# Shaping a nanobody for a glutaredoxin domain

A histidine on a β-strand, able both to pack against hydrocarbon and to form hydrogen bonds, marks one side of the site on our target, a glutaredoxin domain-containing protein. The binder is a nanobody with three binding loops, CDR1 to CDR3. Every structure and every effect on binding described here is computed, with nothing measured.

Target sequence: MTKPIKVKMFTKTVCPTCKIAKHQLSFLPVDVDIEEINIETSDEIFTATVIDTDFGGHKSKDFNAQDYLTDVLESMSTPTFEFESGRIVRGFEMGEIAEELGL

Starting nanobody: QVQLVQSGGGLVQAGGSLRLSCAASVRHIQFGVMGWYRQAPGKQRELVADISSRGITNYADSGKGRFTISRDNAKNTVYLQMNRLKPEDTAVYYCHAIIAGVWGKPAWGQGTQVTVSS

A model of the two together, with the target as the first chain:
């Protein structure tokens, strides 16, 4: 068995493009494990490394889903895809997604 | 697999300048933090400078006012301009980067020797 490729998909409650994306991705010949995160309703906390301007070096900072999308992923789009590799695809860009999936 | 490839460095007389460069092997990965550390013989590796994807910088006191960090996000490349170099700046300089987001892991460059002669 091959491991599914892990991806976080950031969505909104009303997101027609998100619905289209999930549908089209389900036809791909690659097993994708999509974790959907609705930025309006999710209570998940996202921890990322930021520069520590007070003490130097780095520190961990917690973000709610909305701030994570805008401040860490630097995206104004839903859907936005964060792949385990670190690739971020902003909007439903099938060409970039296919490239990441090796298609 | 992300590799950081460094260039620059070498031997320079005190008072001179060097520019270090470090490029990621892939351009589609977003790095939240890129920067430089250095390690002199017998000493611990220490931060020199960091820069965020948004251009927020952080400098260690030892190089403040003499060193300038910059990055080109389109090329996934970070630079360190070192001016008015001193013998105590002699060290192996390591490029450092952290992938943005929750899956972020640190990545390190291969190191480059900087030697400052009096």
């Amino acid at each position: 068995m091959t491991k599914p490729i892990k991806v976080k998909m950031f969505t909104k409650t009303v997101c027609p493009t998100c619905k289209i994306a999930k549908h089209q991705l389900s036809f791909l010949p690659v097993d994708v494990d999509i974790e959907e995160i609705n930025i309006e309703t999710s209570d998940e906390i996202f921890t990322a490394t930021v520069i520590d301007t007070d003490f130097g070096g780095h520190k961990s900072k917690d973000f709610n889903a909305q701030d994570y999308l805008t401040d860490v992923l630097e995206s104004m789009s839903t859907p936005t895809f964060e792949f385990e590799s670190g690739r971020i695809v902003r909007g439903f860009e099938m060409g970039e997604i296919a490239e990441e999936l090796g298609l | 697999q992300v590799q950081l490839v460094q260039s620059g460095g070498g031997l320079v007389q005190a008072g001179g300048s060097l520019r270090l460069s470090c490029a990621a092997s892939v351009r589609h990965i977003q790095f939240g933090v890129m920067g430089w550390y250095r390690q002199a013989p017998g000493k611990q590796r220490e931060l020199v400078a960091d820069i965020s994807s948004r251009g927020i910088t952080n400098y260690a006191d030892s190089g403040k006012g003499r060193f300038t960090i910059s990055r080109d996000n389109a090329k996934n490349t970070v630079y360190l301009q070192m001016n008015r170099l001193k013998p105590e700046d002699t060290a192996v300089y390591y490029c450092h980067a952290i992938i943005a987001g929750v899956w972020g892991k640190p990545a390190w460059g291969q190191g480059t020797q900087v030697t400052v002669s009096s």

Numbering runs sequentially along each chain rather than following an antibody scheme. That histidine is the target's His58. Each step makes replacements in the parent, the best design so far, and is judged against it.

## 1. p.Val33Leu and p.Ser53Lys

What happens when two side chains grow, with p.Val33Leu in CDR1 and p.Ser53Lys in CDR2? The pair is predicted to impair binding severely, and no reliable complex emerges. In the parent, Val33 rests against the target's Ile51 and His58, while Ser53 hydrogen-bonds to the target's Glu74. Lysine could complement that acid, but either longer side chain may be too much for the space.

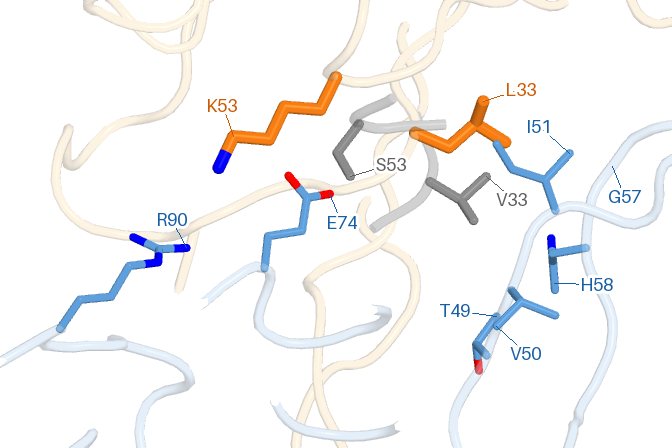
The p.Val33Leu and p.Ser53Lys replacements near target Ile51, His58 and Glu74, with old side chains gray, new ones orange and target residues blue. Each close-up shows one of several predicted models, with close polar atoms joined by dashes; the text goes by what most predictions agree on, which may be fewer bonds.

## 2. p.Ile29Asn and p.Ile51Tyr

Can two isoleucines take polar groups, through p.Ile29Asn in CDR1 and p.Ile51Tyr in CDR2? The prediction is badly impaired binding, with no dependable placement. The binder's Ile29 lies against target Gly86 and Arg87, whereas its Ile51 only grazes the target's own Ile51. Lost nonpolar packing or the tyrosine's bulk could be responsible.

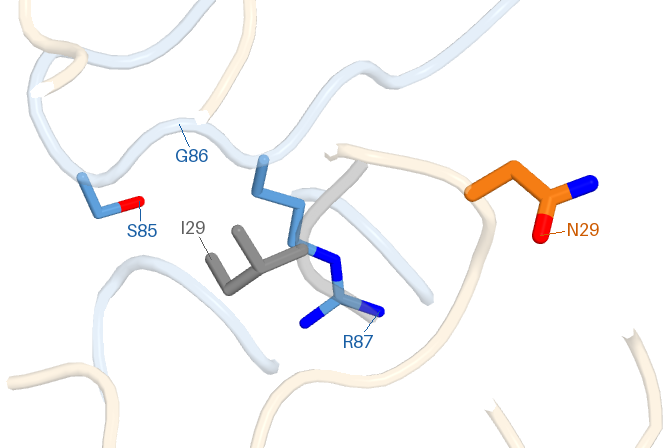
The p.Ile29Asn replacement, laid onto the parent's pose, beside target Ser85, Gly86 and Arg87.

## 3. p.Asp50Thr and p.Ile51Val

How does CDR2 take p.Asp50Thr with p.Ile51Val? These modest changes are predicted to impair binding greatly, leaving the pose uncertain. The parent's Asp50 packs against target Ile51 and His58 and hydrogen-bonds to the histidine. Threonine lacks its charge and reach, though trimming the binder's Ile51 may also matter.

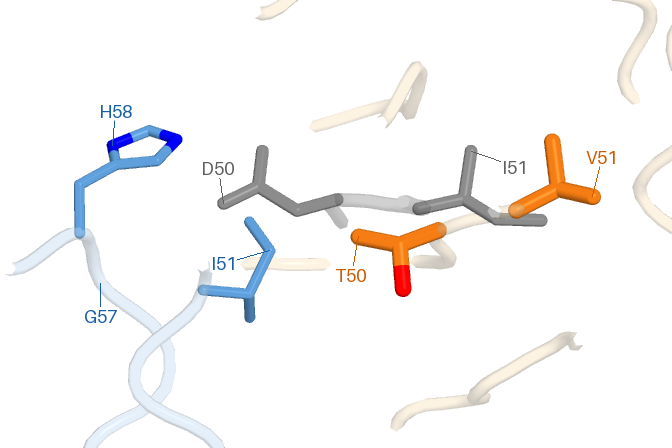
The p.Asp50Thr and p.Ile51Val replacements with target Ile51, Gly57 and His58.

## 4. p.Arg54Leu

What does p.Arg54Leu do in CDR2? Alone, it is predicted to impair binding sharply. Arg54 forms a salt bridge with Asp71 on a target helix and hydrogen-bonds to the backbone of neighboring Thr70. Leucine can do neither and merely leans on target Glu74. This acidic patch appears to favor a positive hydrogen-bond donor, so we keep arginine.

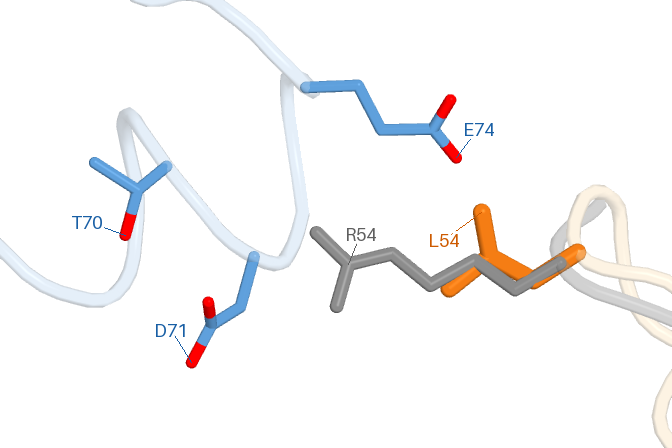
The p.Arg54Leu replacement with target Thr70, Asp71 and Glu74.

## 5. p.Asp50Pro and p.Ser52Thr

And if CDR2 receives p.Asp50Pro and p.Ser52Thr? The combination is predicted to impair binding. Pro50 touches target Thr53, giving up aspartate's contacts with target Ile51 and His58, and Thr52 loses serine's faint touch on that isoleucine. The binder's His96 now meets target His58, but its Val33 no longer does. The rearranged packing seems a poor exchange.

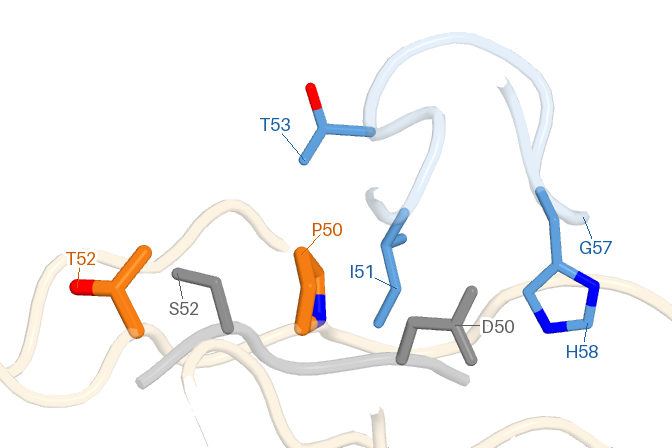
The p.Asp50Pro and p.Ser52Thr replacements with target Ile51, Thr53, Gly57 and His58.

## 6. p.Ile56Phe and p.Gly101Tyr

How do two aromatic rings fare, from p.Ile56Phe in CDR2 and p.Gly101Tyr in CDR3? Modelled binding is heavily impaired, and no convincing pose is found. The parent's Ile56 skims target Ile51 and Thr53, while Gly101 lies close to target Ala48, Tyr68, Val72 and Glu82. A glycine so surrounded may have no room for a ring, but phenylalanine could share the blame.

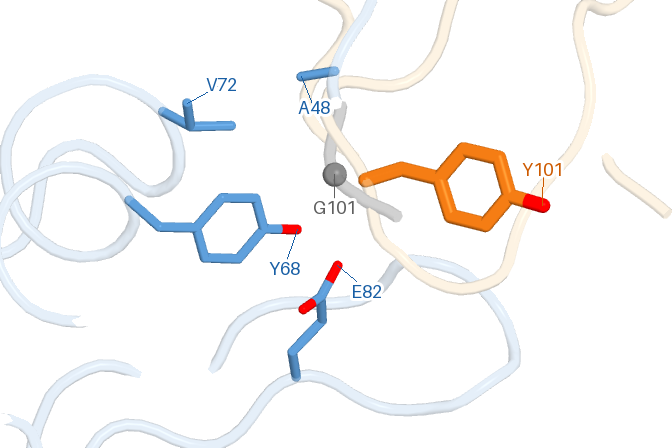
The p.Gly101Tyr replacement among target Ala48, Tyr68, Val72 and Glu82.

## 7. p.Ile29Phe

What about a single ring in CDR1, p.Ile29Phe? It is predicted to impair binding by a wide margin. Like isoleucine, Phe29 packs against target Gly86 and Arg87, but the binder's Gln30 loses its hydrogen bond to the backbone of target Val72. The larger side chain may keep its own contacts at its neighbor's expense.

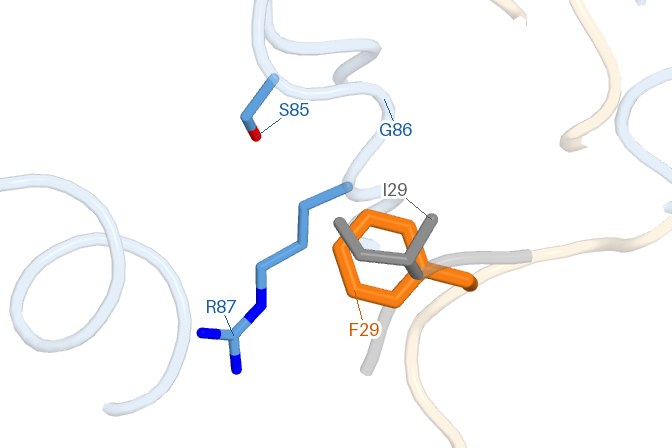
The p.Ile29Phe replacement beside target Ser85, Gly86 and Arg87.

## 8. p.Ile29Val and p.Gln30Glu

Where do p.Ile29Val and p.Gln30Glu take CDR1? Together they are predicted to improve binding, and both enter the parent. Val29 keeps the contact with target Gly86 but leaves Arg87. Glu30 still packs against target Ile88, turns glutamine's hydrogen bond with Arg90 into a salt bridge, and trades the bond to Val72 for a backbone-to-backbone bond with Gly86.

Charge pairing and backbone bonding plausibly outweigh the losses at target His58, namely Val33's packing and Asp50's hydrogen bond. This step alone cannot divide the credit.

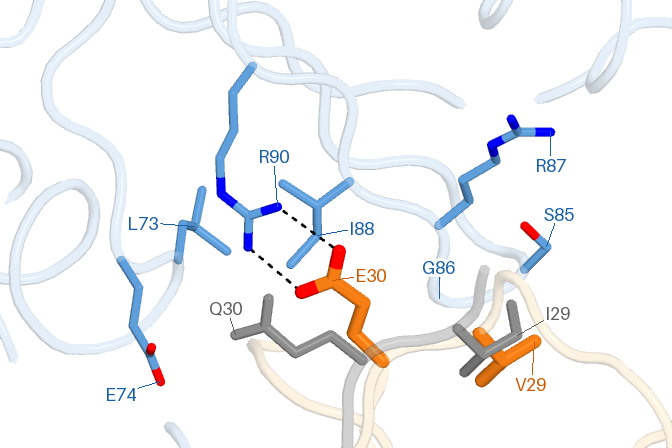
The p.Ile29Val and p.Gln30Glu replacements with target Gly86, Arg87, Ile88 and Arg90.

## 9. p.Ser53Glu and p.Ala100Val

What follows from p.Ser53Glu in CDR2 with p.Ala100Val in CDR3? Binding is predicted to be severely impaired, with no trustworthy pose. Ser53 hydrogen-bonds to target Glu74, which another glutamate might repel. Ala100 just brushes target Glu82, and valine might crowd its surroundings. Either could account for the result.

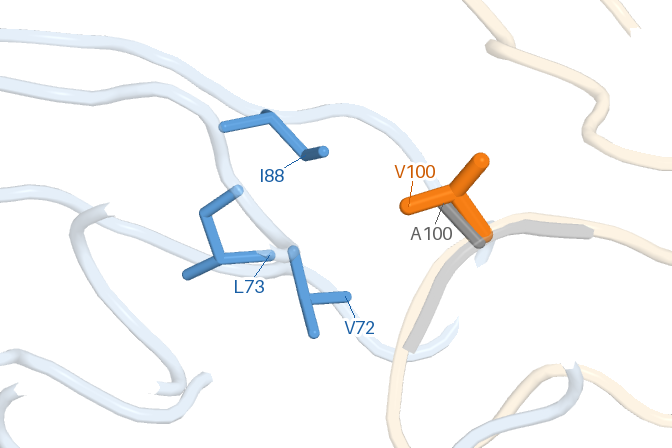
The p.Ala100Val replacement near target Val72, Leu73 and Ile88.

## 10. p.Ile98Val

How much does one carbon matter, as in CDR3's p.Ile98Val? Its removal is predicted to impair binding greatly. Ile98 spans target Thr49 and His58, but valine reaches only Thr49. New contacts, from binder Val33 to target Thr49 and from binder Val102's backbone to target Glu82, do not compensate. Reaching the histidine seems important.

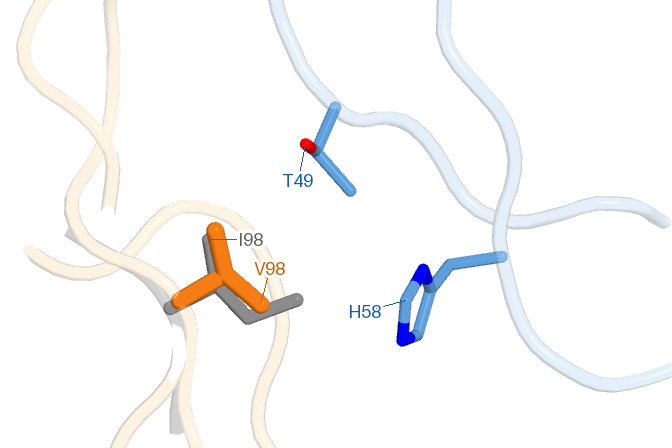
The p.Ile98Val replacement with target Thr49 and His58.

## 11. p.Val29Gln

Does an amide suit CDR1, by way of p.Val29Gln? This replacement is predicted to impair binding. Glutamine exchanges valine's packing on target Gly86 for a hydrogen bond to the backbone of Ser85. Such a bond must compete with water and may be worth less than a snug nonpolar contact.

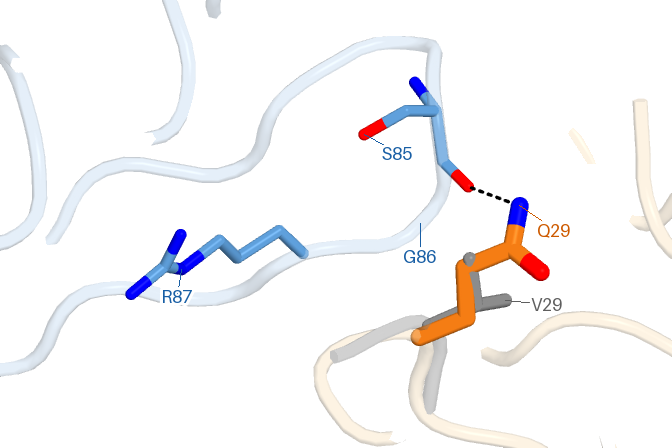
The p.Val29Gln replacement beside target Ser85, Gly86 and Arg87.

## 12. p.Val29Trp

What of p.Val29Trp at the same spot? Here the computed impairment of binding is large. Tryptophan also swaps packing on target Gly86 for a bond to Ser85's backbone, and binder Glu30 loses its backbone bond with Gly86. Binder Ile99 gains packing on Gly86 and Val102 bonds to target Glu82, yet as with phenylalanine, a ring seems to unsettle the next residue.

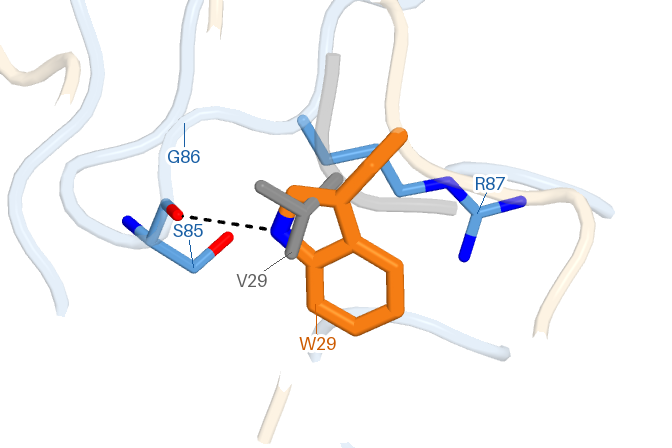
The p.Val29Trp replacement beside target Ser85, Gly86 and Arg87.

## 13. p.Ile99Gly and p.Pro106Glu

How does CDR3 respond to p.Ile99Gly and p.Pro106Glu? The two are predicted to improve binding, and both are carried forward. Gly99 gives up isoleucine's slight contact with target Ser85 and Gly86, while Glu106 grazes target His58, with which proline has no lasting contact.

Elsewhere, binder Asp50 packs against target Gly57, Asn58 bonds to the backbone of target Asp52, and Val102's backbone bonds to target Glu82. Both replacements free the backbone, perhaps letting the nanobody settle better, though their effects cannot be separated.

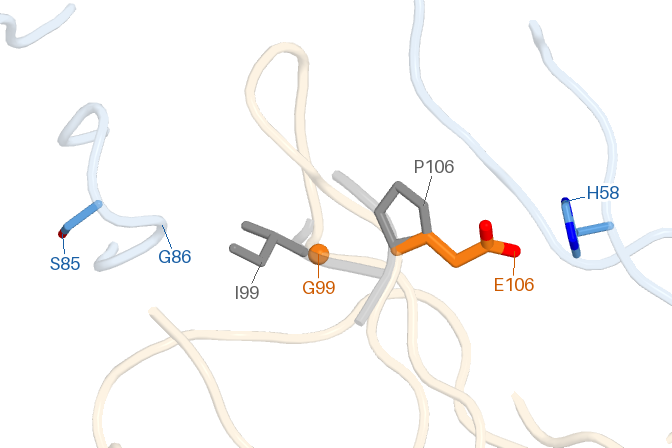
The p.Ile99Gly and p.Pro106Glu replacements with target His58, Ser85 and Gly86.

## 14. p.Ala100Phe

What does p.Ala100Phe bring to CDR3? It is predicted to impair binding drastically. Alanine lightly touches target Val72, Glu82 and Ile88, whereas phenylalanine presses on Leu73, Glu74 and Ile88. Binder Trp103 and Lys105 also gain contacts, but Glu30 loses its hold on target Gly86 and Ile88, and Val33 leaves target Val50. The ring appears to displace CDR1.

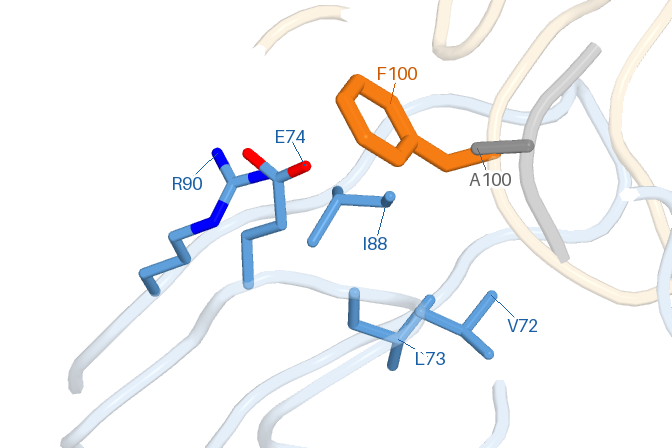
The p.Ala100Phe replacement with target Val72, Leu73, Glu74, Ile88 and Arg90.

## 15. p.Val29Ile

What if p.Val29Ile restores the original CDR1 residue? Predicted binding is essentially unchanged, and valine stays. Isoleucine packs against target Ser85 and Gly86, which valine only skims in this parent. Either branched side chain seems adequate, suggesting that Glu30 supplied the gain in step 8, although the background has since changed.

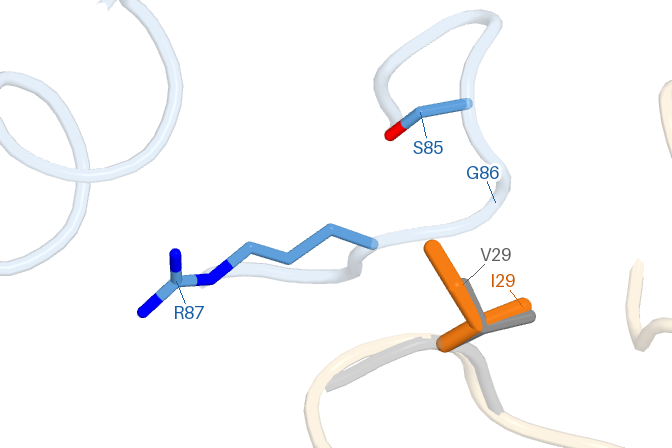
The p.Val29Ile replacement beside target Ser85, Gly86 and Arg87.

## 16. p.Asp50Glu and p.Ile98Lys

How do p.Asp50Glu in CDR2 and p.Ile98Lys in CDR3 fare? They are predicted to impair binding strongly. Glu50 keeps packing on target Ile51 but hydrogen-bonds to His58 instead of Gly57's backbone. Lys98 scarcely reaches target Thr49 and abandons His58, echoing step 10. Binder Trp103 and Lys105 gain contacts, but Glu30 and Asn58 lose their bonds to the target's backbone, so the damage may extend across the interface.

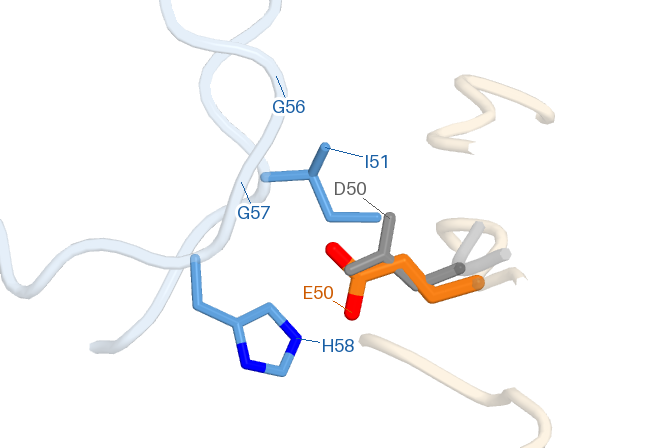
The p.Asp50Glu replacement with target Ile51, Gly56, Gly57 and His58.

## 17. p.His96Leu

What comes of p.His96Leu at the base of CDR3? It is predicted to improve binding and joins the parent. Old and new side chains alike only brush target His58, so the contacts do not explain the gain. Leucine might support the loop better, but that is conjecture.

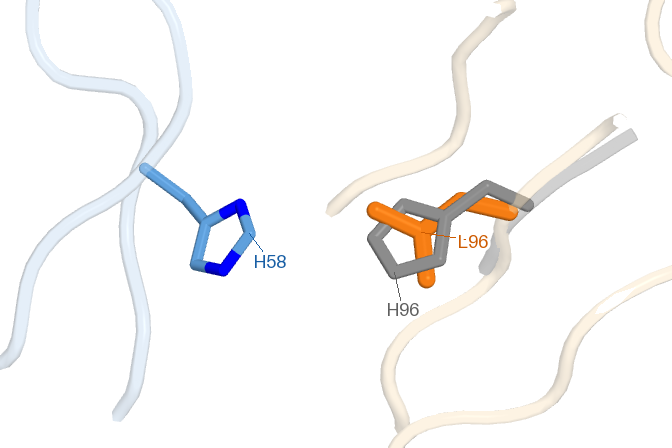
The p.His96Leu replacement beside target His58.

## The resulting design

The best design carries p.Ile29Val, p.Gln30Glu, p.His96Leu, p.Ile99Gly and p.Pro106Glu. It is predicted to bind far better than the starting nanobody, with a confidently modelled interface.

Final nanobody: QVQLVQSGGGLVQAGGSLRLSCAASVRHVEFGVMGWYRQAPGKQRELVADISSRGITNYADSGKGRFTISRDNAKNTVYLQMNRLKPEDTAVYYCLAIGAGVWGKEAWGQGTQVTVSS

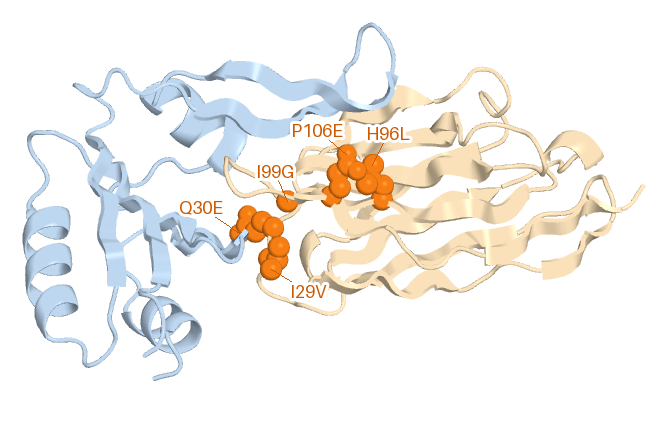
The whole final complex, with the target pale blue, the binder pale orange and side chains that differ from the start as orange spheres.

## What does this target want?

Around the target's Thr49, Ile51 and His58, the predictions favor nonpolar packing from binder Val33 and Ile98, with isoleucine's full reach. Binder Asp50 and Asn58 engage the adjoining surface, and Glu106 hydrogen-bonds to His58 in the final model.

They also favor complementary charges. Binder Glu30 pairs with target Arg90 while bonding to Gly86's backbone, with a compact valine or isoleucine beside it at position 29. Binder Arg54 faces the acidic patch, its salt bridge now made with target Glu74, which Ser53 also hydrogen-bonds.

Binder Val102 packs against target Lys8, Phe46 and Tyr68, and Trp103 against Lys6 to Lys8 and Glu82 to Glu84. Both look central, though neither is tested by replacement. Leu96, and Gly99 together with Glu106, are favored despite little direct contact.

The predictions argue against rings at binder positions 29 and 100, glutamine at 29, a shorter side chain at 98 and leucine in place of Arg54. Changes at 33, 50, 51, 52, 53, 56 and 101 fare poorly too, but only in pairs, so that warning is less certain. Above all, they favor replacements that preserve the backbone bonds and packing already in place.